Side-chain replacements in a minibinder against an ArsR-type protein

The target, an HTH ArsR-type domain-containing protein from Actinomycetota: MSIKPVVTQNTTAMTPGSDEGTFPTGPVAGVQQLLVALADPVRLEMVRRLRNTGVPMACAQLYDGINKSTATHHFKTLREAGITERLVIDGQTHQRLRADEVDAAVPGLLDSIVDSANREATARVGS

The starting 65-residue minibinder: DEITDDELYEESLHEFEEMGIGREFKRFMSREDFKEFLKKTDAGSEFDEAAEFLRRKIAEERAAQ

Backbone model:
């Protein structure tokens, strides 16, 4: 069962279903847009964290050292490319990596990029 | 490269225009209102919460007619 609930049932019984403004996640974009979306160091790090953990992460766990509007822009860029989707879990916005969908669209791309990013991170520590 | 609140406003306006509610966005949420709104919302929620606000304001206006 999907874990992408609309936030209609995590409030008191007196709360109307006012969260109807969610935007559906679009299809995974073509390879060029995927590459553009992943070419940014902030977005690549977001995807690396999501892939390594394998579970949805709260938005605050996905960025460091940038302002909120910049982080929001990056989340939108990944969502528009179909790489991630937004979930609300316990009243808090999370991002989920659409790993299976990206793999179906461009087999091998996500793992190759994330594995390389992981190796770069390890090399910096061991230098 | 950082994105300013003004740039995020313009991105949000463009998206609301594509949804057919750009006029309502400009009418119910000035650029300065949007900047104050951003201070109160979590990163990653701003667009969806603004959309919910707009839907409520549109409904309130229609009910008052």
């Amino acid at each position: 069962m999907s874990i992408k609930p609309v936030v209609t049932q995590n409030t008191t019984a007196m709360t109307p279903g006012s969260d109807e403004g969610t935007f559906p996640t679009g299809p995974v974009a073509g390879v060029q847009q995927l590459l553009v979306a992943l070419a940014d160091p902030v977005r690549l790090e977001m995807v690396r964290r999501l892939r390594n953990t394998g579970v949805p992460m709260a938005c605050a766990q996905l960025y460091d050292g940038i302002n909120k509007s910049t982080a929001t822009h990056h989340f939108k860029t990944l969502r528009e490319a179909g790489i991630t989707e937004r979930l609300v879990i316990d009243g808090q916005t999370h991002q989920r990596l659409r790993a299976d969908e990206v793999d179906a669209a461009v087999p091998g791309l996500l793992d190759s990029i994330v594995d390389s990013a992981n190796r770069e991170a390890t090399a910096r520590v061991g230098s | 490269d950082e994105i300013t609140d003004d740039e995020l406003y313009e991105e949000s306006l463009h998206e609301f225009e594509e949804m057919g509610i750009g006029r309502e966005f400009k009418r119910f949420m000035s650029r300065e209102d949007f900047k104050e709104f951003l201070k109160k919302t979590d990163a990653g929620s701003e667009f969806d919460e603004a959309a919910e606000f707009l839907r409520r304001k549109i409904a309130e206006e229609r009910a008052a007619q």

The site centred on the target's helical stretch from K68 to E80, flanked by C59, Y63, strand residues R86, T93 and Q95, and a loop carrying F23. All structures and binding changes here came from computation, not observation. Each mutant was compared with the parent sequence, meaning the best design up to that point.

The first mutant combined E11M and R55M. Binder E11 had hydrogen-bonded to target H73, and R55 had rested against target G21. Predicted binding was about unchanged, so the parent stayed. The pose shifted, M11 only grazed H73 and M55 had no lasting contact, suggesting that neither original interaction was essential.

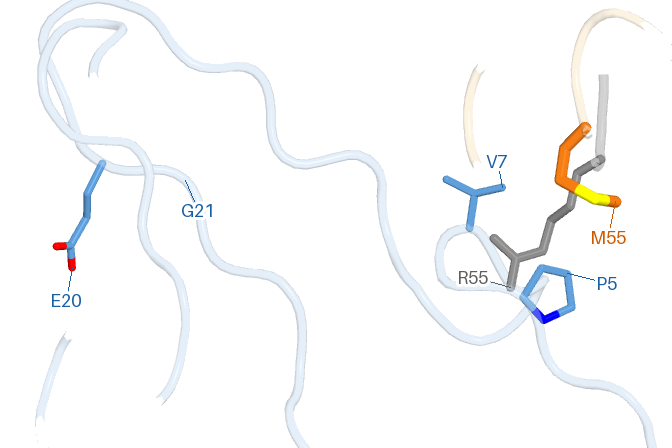
R55M near target E20 and G21, with the old side chain gray, the new one orange and target residues blue. Dashes in these pictures mark polar contacts in a single prediction; the text follows the consensus of the predictions, so the two can differ.

G44A and E52A replaced a glycine whose backbone hydrogen-bonded to target T72 and a glutamate that brushed target G21. The pair was neutral in the prediction and was not kept. A44 packed against target C59 and F75, but binder A51 lost target F23, perhaps cancelling any benefit.

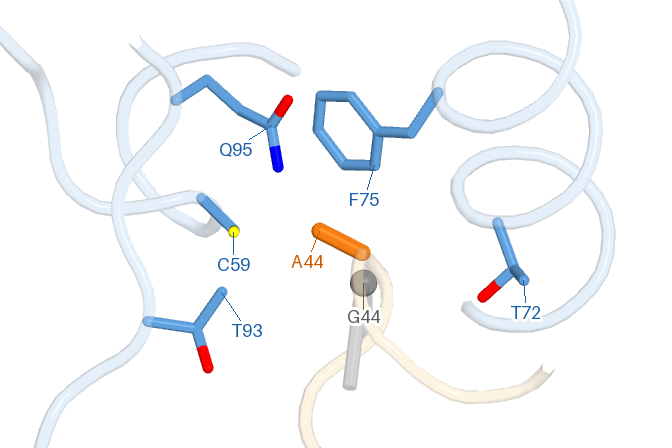
G44A with target C59, T72 and F75.

E11Q altered the partner of target H73 again, alongside S12Y at a serine just reaching target K76. This mutant was predicted to bind more weakly and was dropped. It had no reliable pose to explain why.

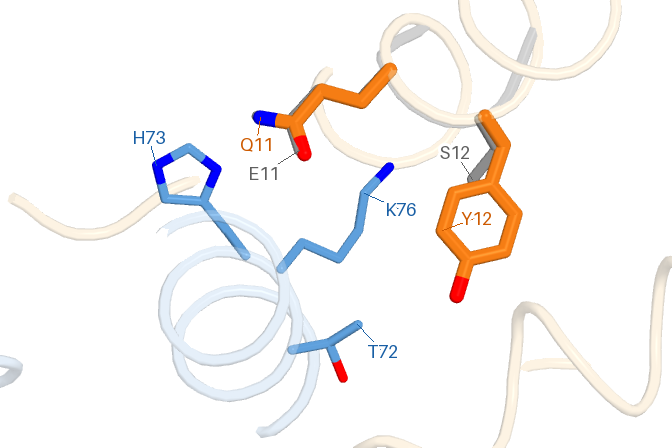
E11Q and S12Y overlaid on the parent's pose, with target H73 and K76.

E15R reversed a charge that paired with target K76 and lay near target E80, while F47Q removed a ring lying against target F23. The result was a predicted loss, and the parent remained. No dependable pose emerged, though placing arginine beside lysine and giving up aromatic packing could both be costly.

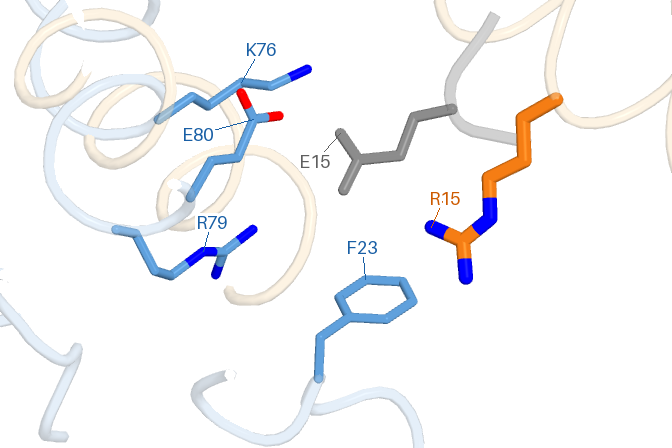
E15R overlaid on the parent's pose, with target K76, R79 and E80.

D1S changed a residue skimming target T70, and G44N revisited the glycine bonded to target T72. Predicted binding hardly moved, and neither was retained. N44 hydrogen-bonded to target Q95 and packed against C59, F75, R86 and T93. However, binder S45, F47 and A51 lost contacts, so this looked like a trade.

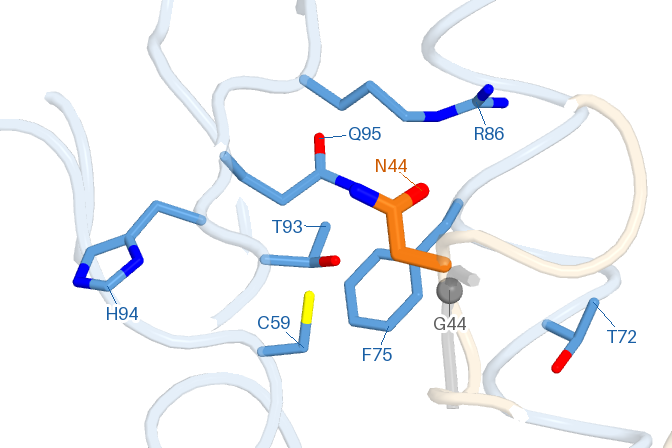
G44N with target C59, F75, R86, T93 and Q95.

E2S and L38V came next. Binder E2 had hydrogen-bonded to target N67, and the L38 backbone to target K68. With no clear predicted difference, the parent stood. S2 gave up its bond, but V38 kept the backbone interaction, which needs no particular side chain, and binder K39 added another to K68.

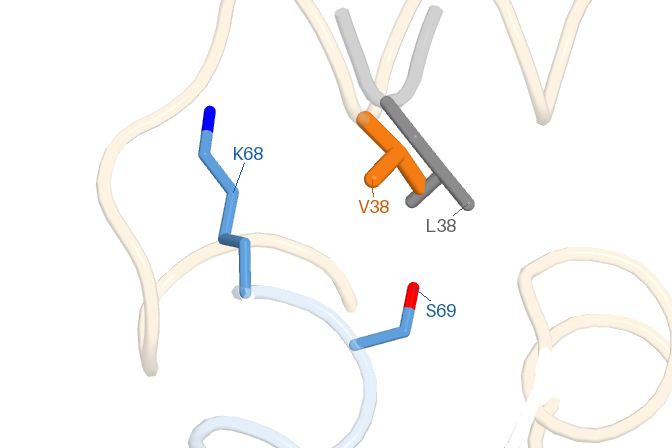
L38V beside target K68 and S69.

S45G removed a hydroxyl group from a residue hydrogen-bonded to target T93, and E52A again trimmed the glutamate near target G21. This mutant was predicted to bind much more tightly and became the parent sequence. G45 only skirted target R86 and T93, A52 made no stable contact, and binder E2 lost its bond to target N67, so the contacts did not explain the gain. Glycine may have eased a close fit against the strands, but it was never tested alone.

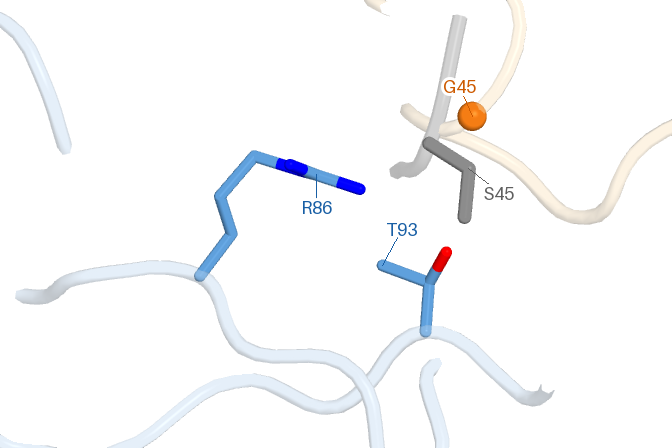
S45G beside target R86 and T93.

I3L and D48A followed. Binder I3 had packed on target S69, T70 and H73, with backbone bonds to N67 and T70, while D48 had formed a salt bridge with target R86. A large predicted loss ruled the pair out. The pose was uncertain, and either the missing charge or the reshaped hydrophobic side chain could have been responsible.

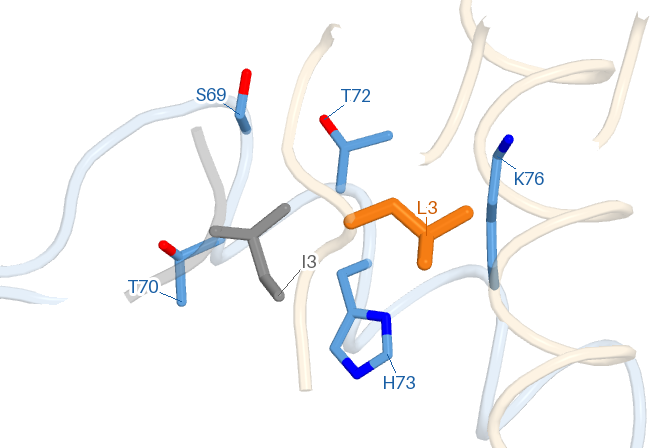
I3L overlaid on the parent's pose, with target S69, T70 and H73.

L38M and D48E changed the residues bonded to target K68 and R86, respectively. They were predicted to destabilize the complex greatly and were discarded. Both interactions survived, with M38 also reaching target S69 and E48 reaching target F23. Extra contact evidently did not guarantee a better fit.

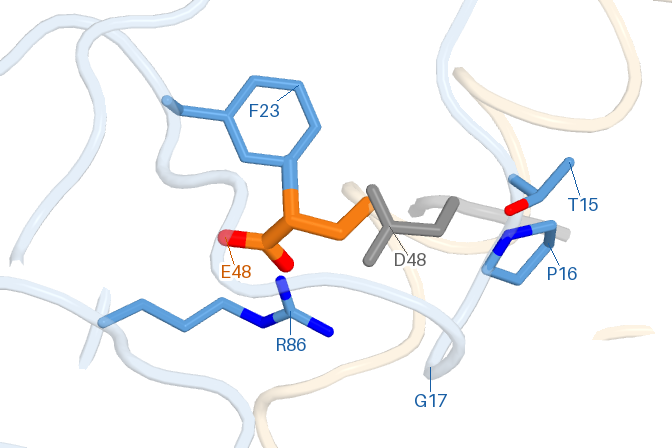
D48E with target F23 and R86.

The partner of target R86 was lengthened again by D48E, now with S12Q at the serine bordering target K76. Binding was predicted to weaken, leaving the parent in place. E48 kept the salt bridge, and Q12 had no consistent contact. Two losses sharing D48E suggested that aspartate's shorter reach suited this spot, although neither isolated it.

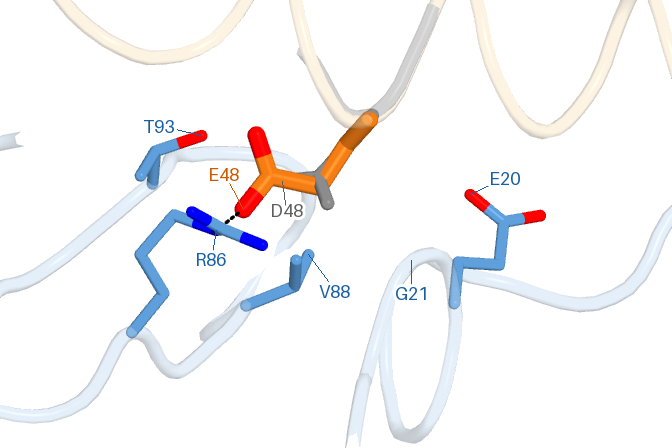
D48E near target R86 and T93, with the parent binder overlaid on the mutant's pose.

D42I and L54F replaced a loop aspartate lightly touching target K68, Q92 and T93, and a leucine grazing target M14. The mutant was predicted to bind far more weakly and was set aside. Without a trustworthy pose the cause stayed unclear, though isoleucine seemed a poor match for such polar neighbours.

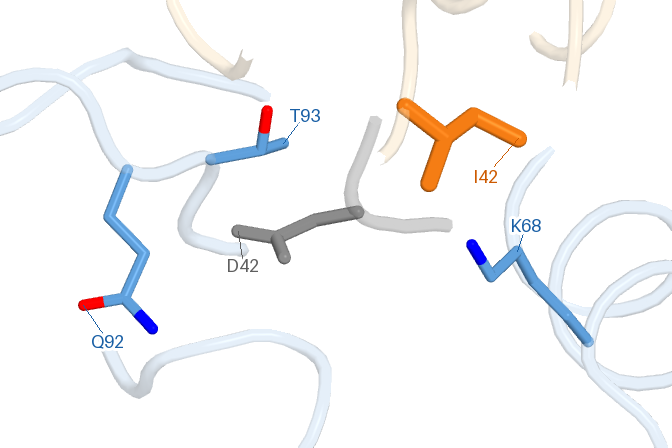
D42I overlaid on the parent's pose, with target K68, Q92 and T93.

A43N and G44Y enlarged an alanine nestled against target Y63 and F75 and the glycine bonded to target T72. The predicted loss was large, and both were rejected. N43 exchanged its packing for a backbone bond to target K68. Y44 contacted target C59, Y63, K68 and F75, and the pose moved, possibly because the ring needed too much room.

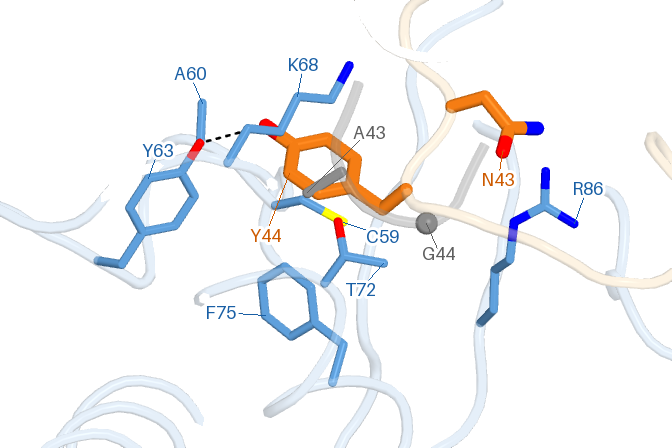
G44Y and A43N with target C59, Y63, K68 and F75.

D1Q and E46I removed two acidic side chains, the first just touching target T70 and the second now only glancing off target T72 and K76. They were predicted to stabilize the complex greatly, and both were carried forward. Q1 remained peripheral, whereas I46 packed on T72, plausibly favouring threonine's methyl group. In the shifted pose, binder E11 formed a salt bridge with K76 and E2 regained target N67, although G44 lost its bond to T72. The two replacements' contributions could not be separated.

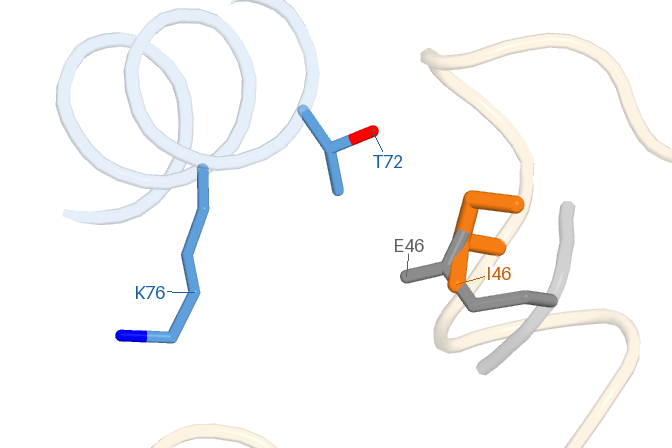
E46I with target T72 and K76.

E15Q neutralized a salt-bridge partner of target K76, and G44T added a branched side chain where glycine loosely bordered target C59, F75 and the strands. Much weaker binding was predicted, so the parent was kept. Q15 hydrogen-bonded to K76 and T44 packed on C59, F75 and Q95, but the pose shifted and binder E49 lost its salt bridge with target R86. Weaker charge pairing or crowding may have been to blame.

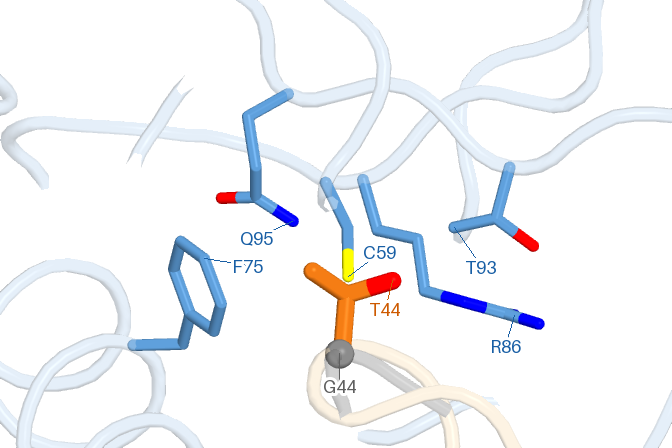
G44T with target C59, F75, R86 and Q95.

S12I changed a serine with no regular target contact, and F47Y added a hydroxyl to the ring lying against target F23, T72 and K76. This gave a predicted gain and a new parent sequence. Y47 kept those neighbours, while I12 still made no lasting contact. As the pose adjusted, binder R55 hydrogen-bonded to target T22, but the salt bridges from E11 to target K76 and D48 to target R79 went, as did K39's backbone bond. Better seating or a steadier binder helix was possible, but the contacts gave no clear reason.

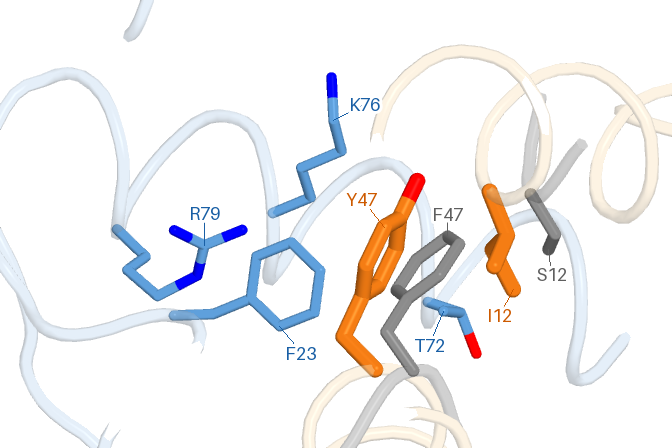
F47Y and S12I with target F23, T72 and K76.

E15D shortened the glutamate touching target F23 and K76, and K39D reversed a charge at the edge of target K68. Predicted binding stayed about level, and the parent was retained. D15 lost packing but preserved the K76 salt bridge, while D39 bonded to K68 through its backbone. Keeping the negative charge at binder position 15 may have been enough.

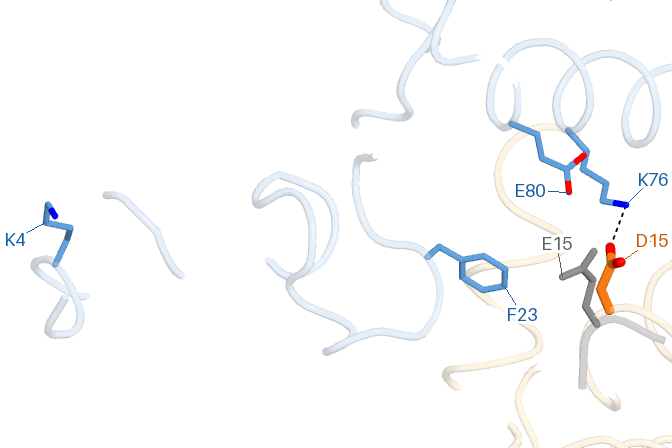
E15D with target F23, K76 and E80.

The best design carried D1Q, S12I, S45G, E46I, F47Y and E52A, and was predicted to bind far more tightly than the start, with a confidently modelled interface: QEITDDELYEEILHEFEEMGIGREFKRFMSREDFKEFLKKTDAGGIYDEAAAFLRRKIAEERAAQ

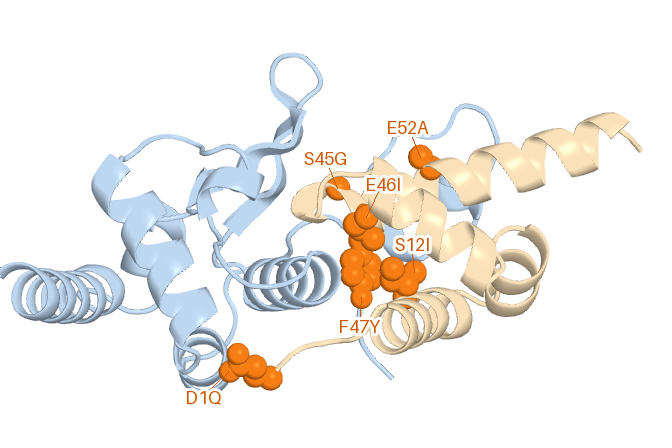
The final complex, with the target pale blue, the binder pale orange and side chains differing from the start as orange spheres.

Overall, the predictions favored nonpolar packing bordered by acidic side chains. On the binder, that meant I3 against target T70 and H73, alanine at 43 against target Y63 and F75, isoleucine at 46 on target T72, and an aromatic ring at 47 beside target F23. They favored an acid at 15 for target K76 and aspartate at 48 for target R86, while binder 38 and 41 held target K68 through their backbones.

Glycine at binder 44 and 45 suited the models. Alanine and asparagine were tolerated at 44 in the starting design, but tyrosine and threonine there accompanied large predicted losses. The predictions also argued against removing the charge at 15, and against shortening or lengthening D48. Since every replacement was tested with a partner, these preferences remained inferences.